Designing a nanobody against an Oxalobacteraceae HPt domain

A phenylalanine sits just past the end of a helix, where the target's chain turns into a short loop. It marks our site on an HPt domain-containing protein from Oxalobacteraceae, and the neighbouring helices add arginines, a valine and a glutamate. The structures and binding effects here come from computation, so treat them as informed guesses that nobody has measured.

The target sequence: MATVQPADQQFFARLAELNEKFAARLPSTMERLAALSQQLERAGEPGFDVAPAAGEVQAMLHTLAGSAATFGFRGLGHHARLLEQRLRVLRAFDVVAATEWQAWRAELDEYVRVAHRDPKSLG

The starting nanobody: QVQLVESGGGLVQPGGSLRLSCAASRSISDFLYVGWYRQAPGKERESVASHFAFGSTHYADSVKGRFTISRDNAKNTVYLQMNSLKPEDTAVYYCTTDIEGAPSLSWGQGTQVTVSS

Here is the predicted structure of the unmutated complex.
Amino acid sequence: MATVQPADQQFFARLAELNEKFAARLPSTMERLAALSQQLERAGEPGFDVAPAAGEVQAMLHTLAGSAATFGFRGLGHHARLLEQRLRVLRAFDVVAATEWQAWRAELDEYVRVAHRDPKSLG
Amino acid sequence: QVQLVESGGGLVQPGGSLRLSCAASRSISDFLYVGWYRQAPGKERESVASHFAFGSTHYADSVKGRFTISRDNAKNTVYLQMNSLKPEDTAVYYCTTDIEGAPSLSWGQGTQVTVSS
């Protein structure tokens, strides 16, 4: 095995530090997603405005999708990207059935539950 | 970067049926979402049928039980079977898809469906 250069050792130490910071924030990120999911319980009902909560969920999923694989959480990032893409579709129309919104929320809630328990098991 | 062409619309009596087709310029097996929406003049854009690659299919309450979305990957075509048509179904129907990385959904020029006695 080739000897790692000192600059490479510093890079890997920094990456490990960033990975630890990312992992440490996951519980609070998942708690916020759960709270936002609850705010969307009425999504699809006439007159209910999804934009505040859905906008924040989309931004959070986008960040997870863009960064989680870099820190060794590839499944976490992949599923966040799928959830974000579906949310983007739901937000594109003026009228979307409440059952479609609630099916997406169920998938989001499952994502949060699994990510809380074992974020590397997403796969 | 995908082109969608809807066809199969027309004038039909109440209670009649139509099948809409949507031909895609690239493989629809690559799409994470395909669907149909409709819009009549002065009305909101309503998602009518949605099919996501990971198994879920959804319909607007106003069409549930009457409309069926399907796809034929070999023909790169998405279908909307519309049965028991009502005057309220009169609209321009658009096939839609979402391509990963695109800034917005894609849709074609639409096909007019008119339900009138």

Numbering runs sequentially along each chain, without an antibody scheme. The binder's framework lies against the target's Phe93, Asp94 and Val95, while its CDR loops reach the helices. Both chains have a Glu100, so watch whose is meant. Each candidate carries one binder mutation and is compared with the template, the best design so far.

1. Suppose I claim that A102Y, in CDR3, makes a better binder. Do you agree? You should disagree, as it is predicted to bind far worse. The binder's Ala102 hydrogen-bonds through its backbone to the target's Arg88, and with tyrosine there is no reliable pose. That bond needs no large side chain, and the ring may disturb the loop that presents it.

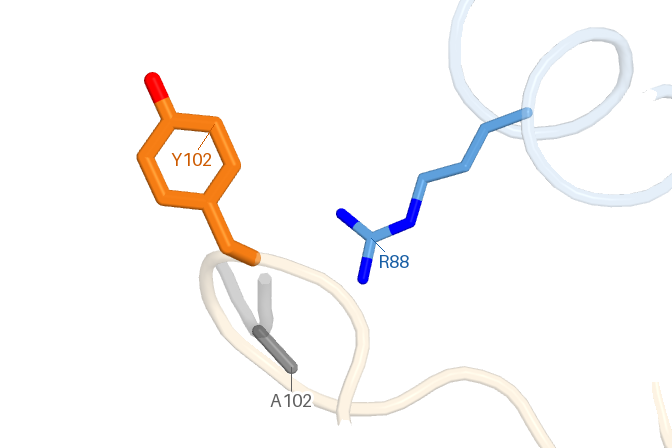
A102Y laid onto the earlier pose near the target's Arg88, with the old side chain gray, the new one orange and the target blue. These views use one predicted model apiece and draw its polar contacts as dashes; the text goes by what most predictions agree on, which may be fewer bonds.

2. How does F52W, in CDR2, alter recognition of the target? Predicted recognition improves. The binder's Phe52 rests against the target's Arg86 and Val89; tryptophan does the same and adds a hydrogen bond to the target's Glu100, which its ring NH makes possible. CDR3 also gains contacts with the target's Leu82 and Gln85. This candidate becomes the template.

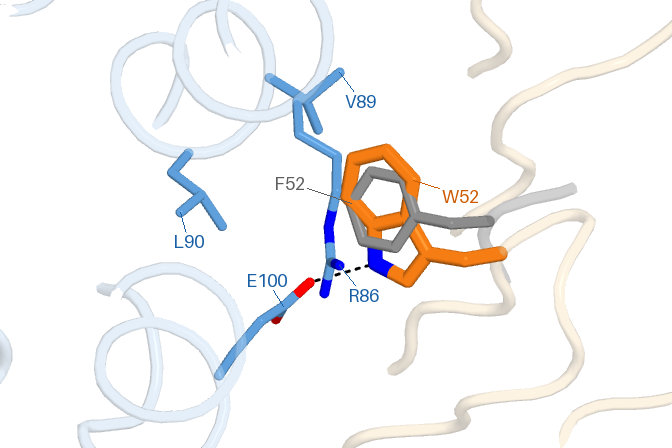
F52W beside the target's Arg86, Val89, Leu90 and Glu100.

3. Would you tag W52Y as better, worse or a tie? Better, by prediction. Tyrosine keeps tryptophan's contacts, including the hydrogen bond, and also packs against the target's Glu100. The binder's Leu105 reaches the target's Phe93, although the recent CDR3 contacts with Leu82 and Gln85 go. A slimmer ring tipped with a hydroxyl seems to fit more neatly, and Tyr52 enters the template.

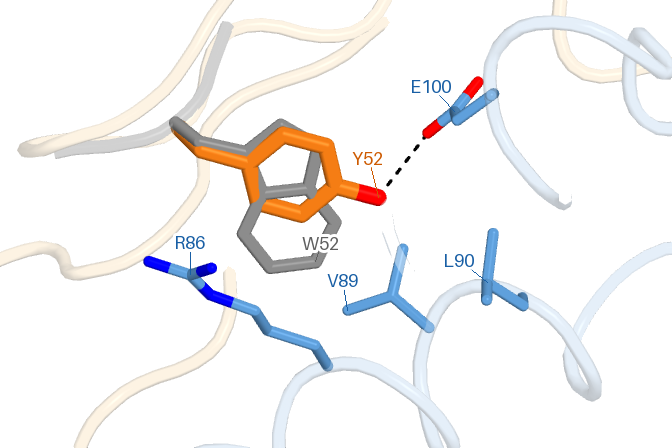
W52Y beside the target's Arg86, Val89, Leu90 and Glu100.

4. Can you tell me whether Y33M, in CDR1, binds less or more avidly? Far less avidly, in the model. The binder's Tyr33 lies against the target's Val89, and the methionine candidate finds no dependable pose. Methionine is hydrophobic too, but a flexible chain is probably a poor substitute for a flat, rigid ring.

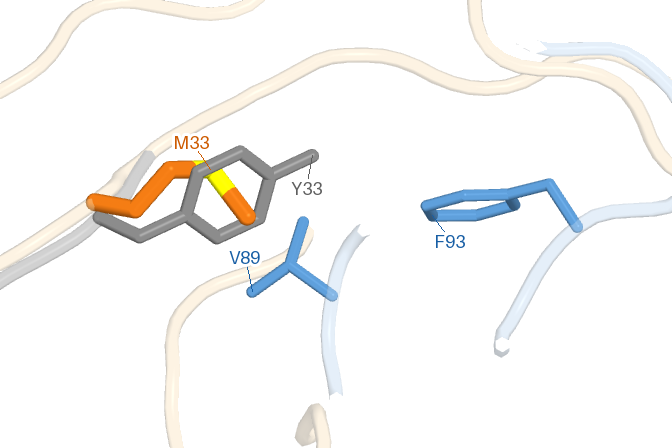
Y33M laid onto the earlier pose near the target's Val89 and Phe93.

5. D98L, in CDR3, improves on the template: agree or disagree? Disagree, for its computed binding is far worse. The binder's Asp98 forms a salt bridge with the target's Arg88 and touches Val89. Leucine is similar in size but uncharged, and the complex cannot be placed with confidence, presumably because the arginine loses its partner.

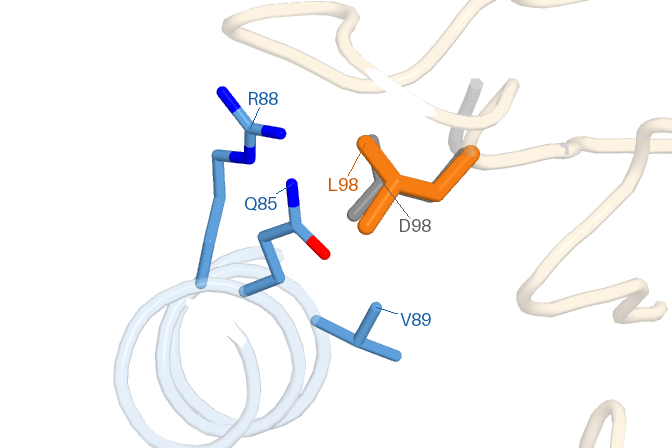
D98L laid onto the earlier pose near the target's Gln85, Arg88 and Val89.

6. What does P103A, also in CDR3, do to recognition? It is predicted to stay about the same. Proline and alanine both hydrogen-bond to the target's Arg88 through the backbone, so the proline ring appears dispensable. The template keeps Pro103.

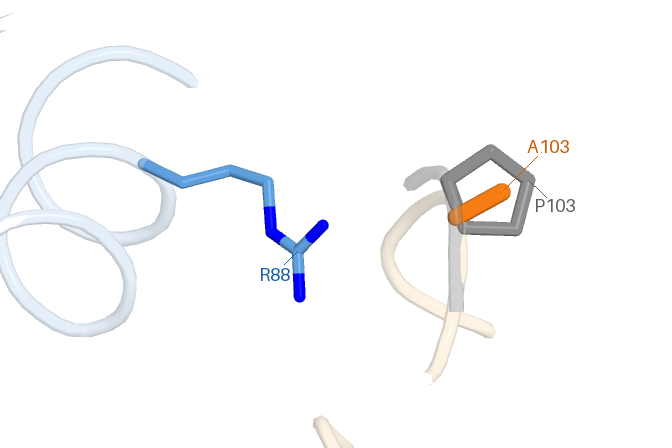
P103A next to the target's Arg88.

7. Better, worse or tie: which fits Y52L? Worse, and the predicted drop is large. The binder's Tyr52 spans the target's Arg86, Val89 and Glu100, whereas leucine yields no trustworthy pose. Lacking both ring and hydroxyl, it suggests that hydrophobicity alone is insufficient here.

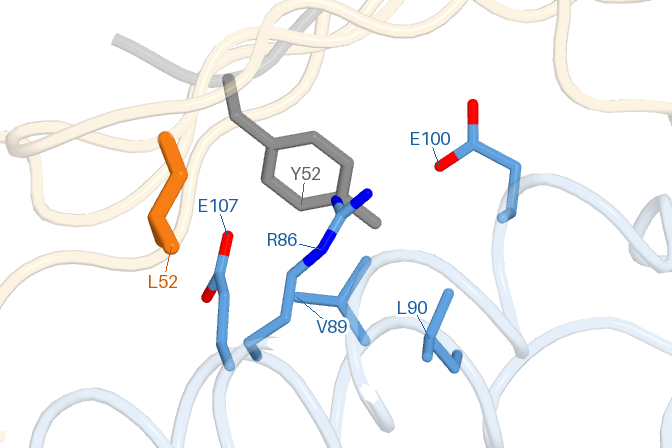
Y52L with the target's Arg86, Val89, Leu90, Glu100 and Glu107.

8. Does E100Y, in the binder's CDR3, bind less or more avidly? About equally avidly, we expect. The glutamate only grazes the target's Arg81 and Gln85, while tyrosine hydrogen-bonds to His78 and packs against His78, Arg81 and Leu82. Other binder residues gain contacts with Leu82 and Gln85, but Thr96 and Leu105 leave the target's Phe93, and Leu105 also leaves Arg88. Gains and losses may cancel, and the template stands.

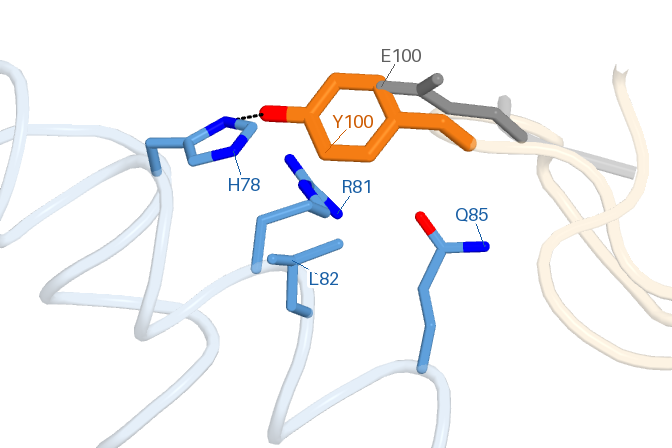
The binder's E100Y with the target's His78, Arg81, Leu82 and Gln85.

9. If I say Y52S is the better binder, are you with me? You should not be, since it is modelled as far worse, with no settled pose. Serine retains a hydroxyl, but it is probably too short to reach the target's Glu100 or cover Arg86 and Val89 as tyrosine does.

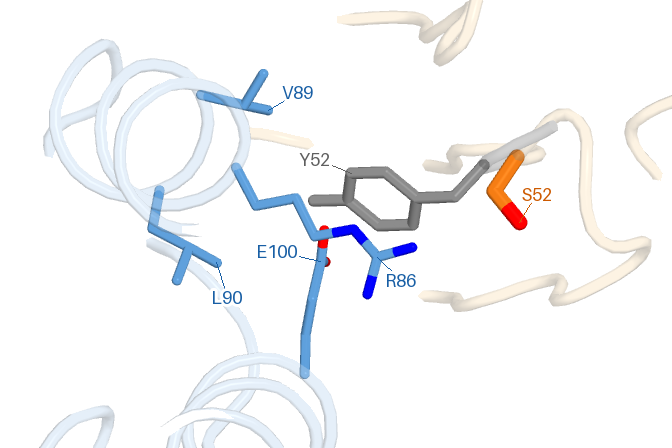
Y52S laid onto the earlier pose near the target's Arg86, Val89, Leu90 and Glu100.

10. How does recognition respond to Y52I? It worsens sharply in the prediction, and no convincing complex emerges. Branched isoleucine offers neither a flat face for the target's Arg86 and Val89 nor a donor for its Glu100, so it likely shares leucine's problem.

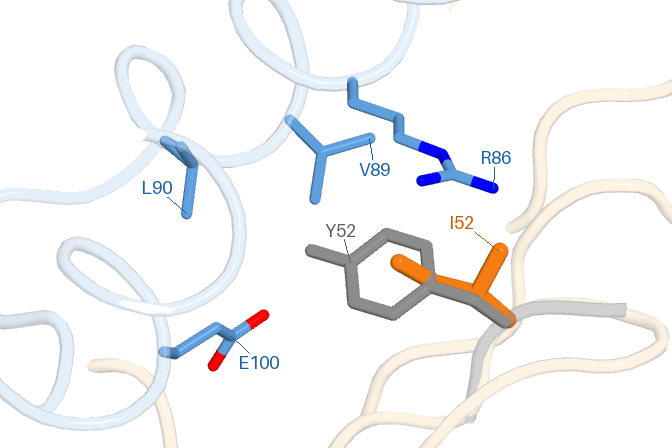
Y52I laid onto the earlier pose near the target's Arg86, Val89, Leu90 and Glu100.

11. Which tag goes on D98Y: better, worse or tie? Worse, by a wide computed margin, and the pose is uncertain. Tyrosine can hydrogen-bond, but it cannot replace aspartate's salt bridge to the target's Arg88. Together with the leucine result, this points to a need for negative charge.

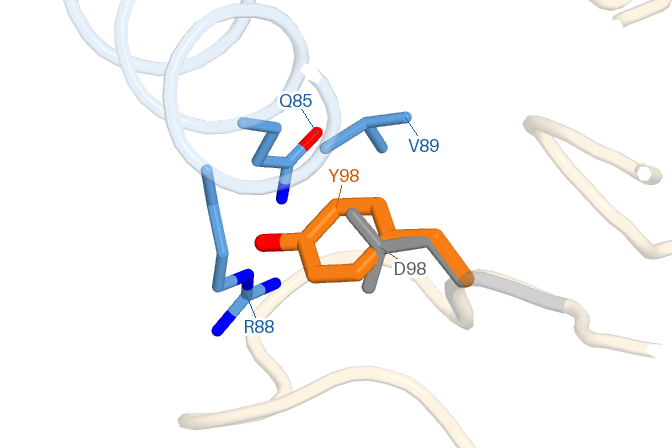
D98Y laid onto the earlier pose near the target's Gln85, Arg88 and Val89.

12. May I ask whether S50Q, in CDR2, holds the target less or more avidly? Far less avidly, as modelled. Serine hydrogen-bonds to the target's Glu100, while glutamine merely brushes it and its neighbours. The pose shifts, and despite some new contacts, the binder's Tyr33, Tyr37 and Glu44 lose the target's Val89, Phe93 and Asp94, respectively. The longer side chain seems to lack room.

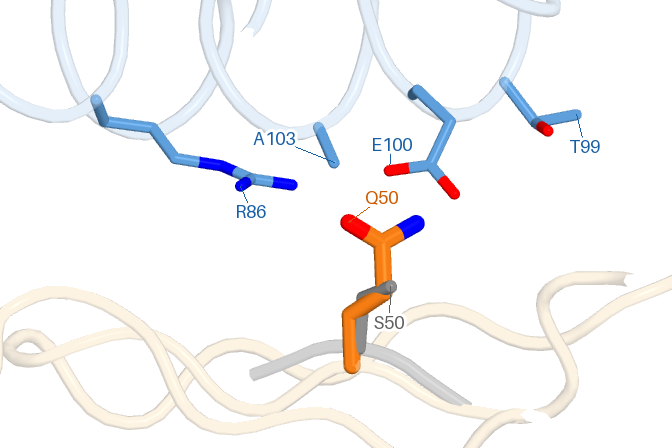
S50Q with the old binder laid onto the new pose, near the target's Arg86, Thr99, Glu100 and Ala103.

13. Would you agree that L105M, in CDR3, makes a better binder? The prediction disagrees, putting it about level. Leucine touches the target's Arg88, Val89 and Phe93; methionine trades Phe93 for Ala92, and CDR3 picks up contacts with Leu82 and Gln85. Either hydrophobic chain appears to serve, and the template keeps Leu105.

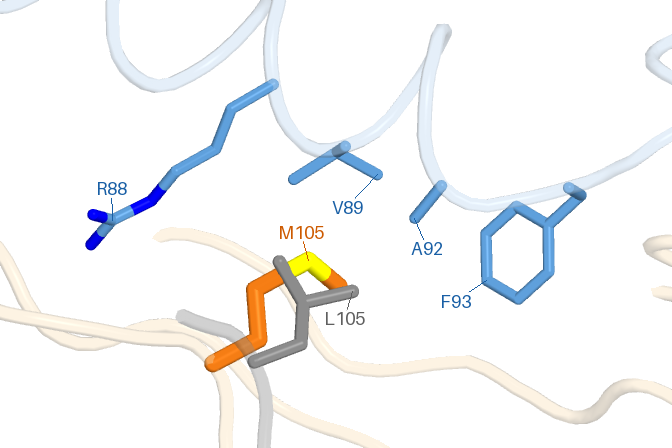
L105M against the target's Arg88, Val89, Ala92 and Phe93.

14. How does H58S, in CDR2, change recognition? Computed recognition becomes far worse. Histidine packs against the target's Glu100, and serine keeps that contact and even adds a hydrogen bond, while the binder's Leu105 slips off the target's Arg88. These contacts do not explain so large a fall.

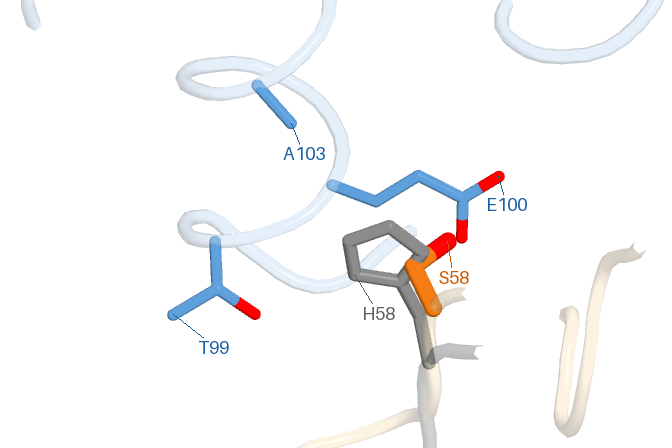
H58S near the target's Thr99, Glu100 and Ala103.

15. Where would you file Y52K, under better, worse or tie? Under worse, with a large predicted loss and no credible pose. Lysine could in principle pair with the target's Glu100, but it gives up tyrosine's ring and brings positive charge near the target's Arg86. The missing ring is the likeliest common thread with leucine, serine and isoleucine.

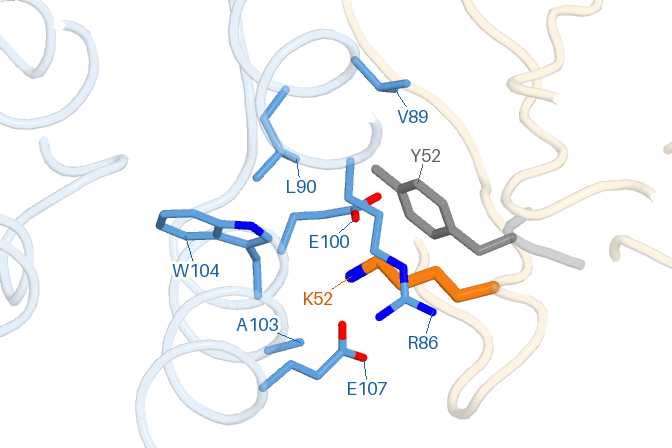
Y52K with the target's Arg86, Val89, Glu100 and Glu107 among the surrounding residues.

16. Is S104Q, in CDR3, a less or more avid binder? Its expected avidity is about equal. Serine and glutamine both only skim the target's Arg88, so little seems to depend on this side chain. The binder's Glu100 gains a salt bridge with the target's Arg81, to no clear benefit, and Ser104 stays.

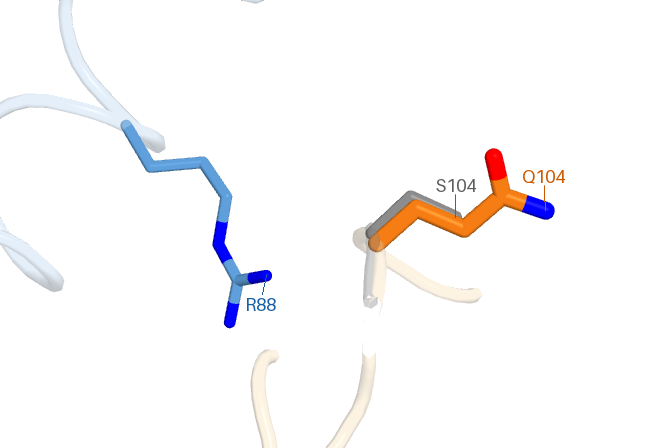
S104Q next to the target's Arg88.

17. Someone claims that S50N beats the template; do you agree? Disagree, because predicted binding is far worse. Asparagine keeps serine's hydrogen bond to the target's Glu100 and packs against it, yet the pose shifts. The binder's Tyr52 stops packing against that glutamate, Thr96 leaves the target's Phe93, and Pro103 loses its bond to Arg88. As with glutamine, extra bulk is the likely cause.

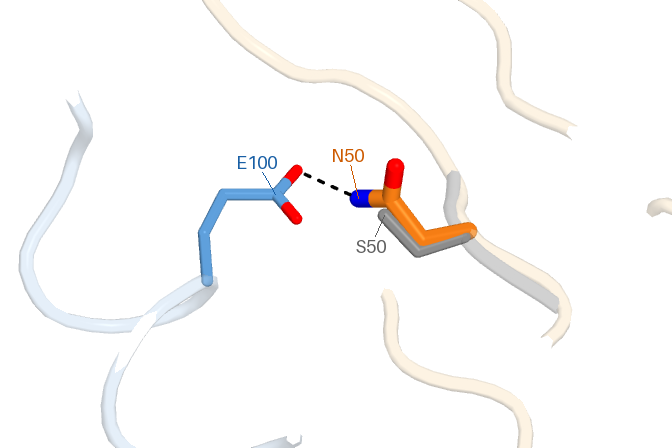
S50N with the old binder laid onto the new pose, near the target's Glu100.

18. How does A102Y alter recognition now that the template carries Tyr52? Predicted recognition worsens. Alanine's backbone bond to the target's Arg88 disappears, tyrosine makes no lasting contact, and the binder's Leu105 comes away from the target's Arg88 and Phe93. In both backgrounds, the ring seems to unsettle CDR3.

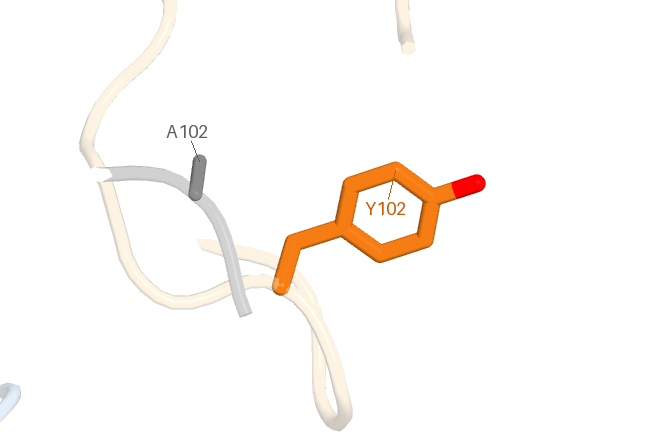
A102Y in close-up, with no target residue near enough to be drawn.

The best design overall is the third candidate, which differs from the start only by F52Y, reached by way of tryptophan. It is predicted to bind far better than the start, with moderate confidence in the modelled interface.

Its sequence: QVQLVESGGGLVQPGGSLRLSCAASRSISDFLYVGWYRQAPGKERESVASHYAFGSTHYADSVKGRFTISRDNAKNTVYLQMNSLKPEDTAVYYCTTDIEGAPSLSWGQGTQVTVSS

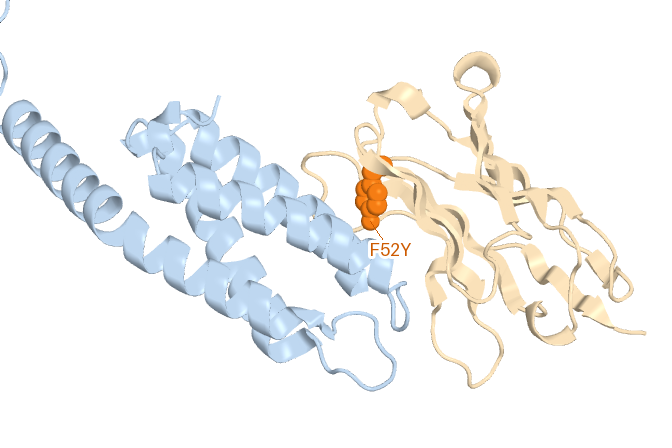
The final complex, with the target pale blue, the binder pale orange and the changed side chain, Tyr52, as orange spheres.

So what does this target want? The predictions favor an aromatic ring at binder position 52, ideally tyrosine, to cover the target's Arg86 and Val89 and hydrogen-bond to its Glu100. Around that glutamate they favor a small Ser50 and retaining His58. They also favor the binder's Tyr33 against the target's Val89, and an acidic Asp98 and compact Ala102 facing its Arg88. The binder's Tyr37 and residues 44 to 47 hold the target's Phe93 to Val95 loop, partly through backbone bonds, though no candidate tests them.

Binder positions 100, 103 and 104 each tolerate the substitution tried, and 105 accepts leucine or methionine. The predictions argue against non-aromatic residues at 52 or 33, added bulk at 50 or 102, shrinking His58 to serine, and removing the charge at 98. An extra hydrogen bond is no guarantee of a better design here, so always check what the rest of the interface gives up.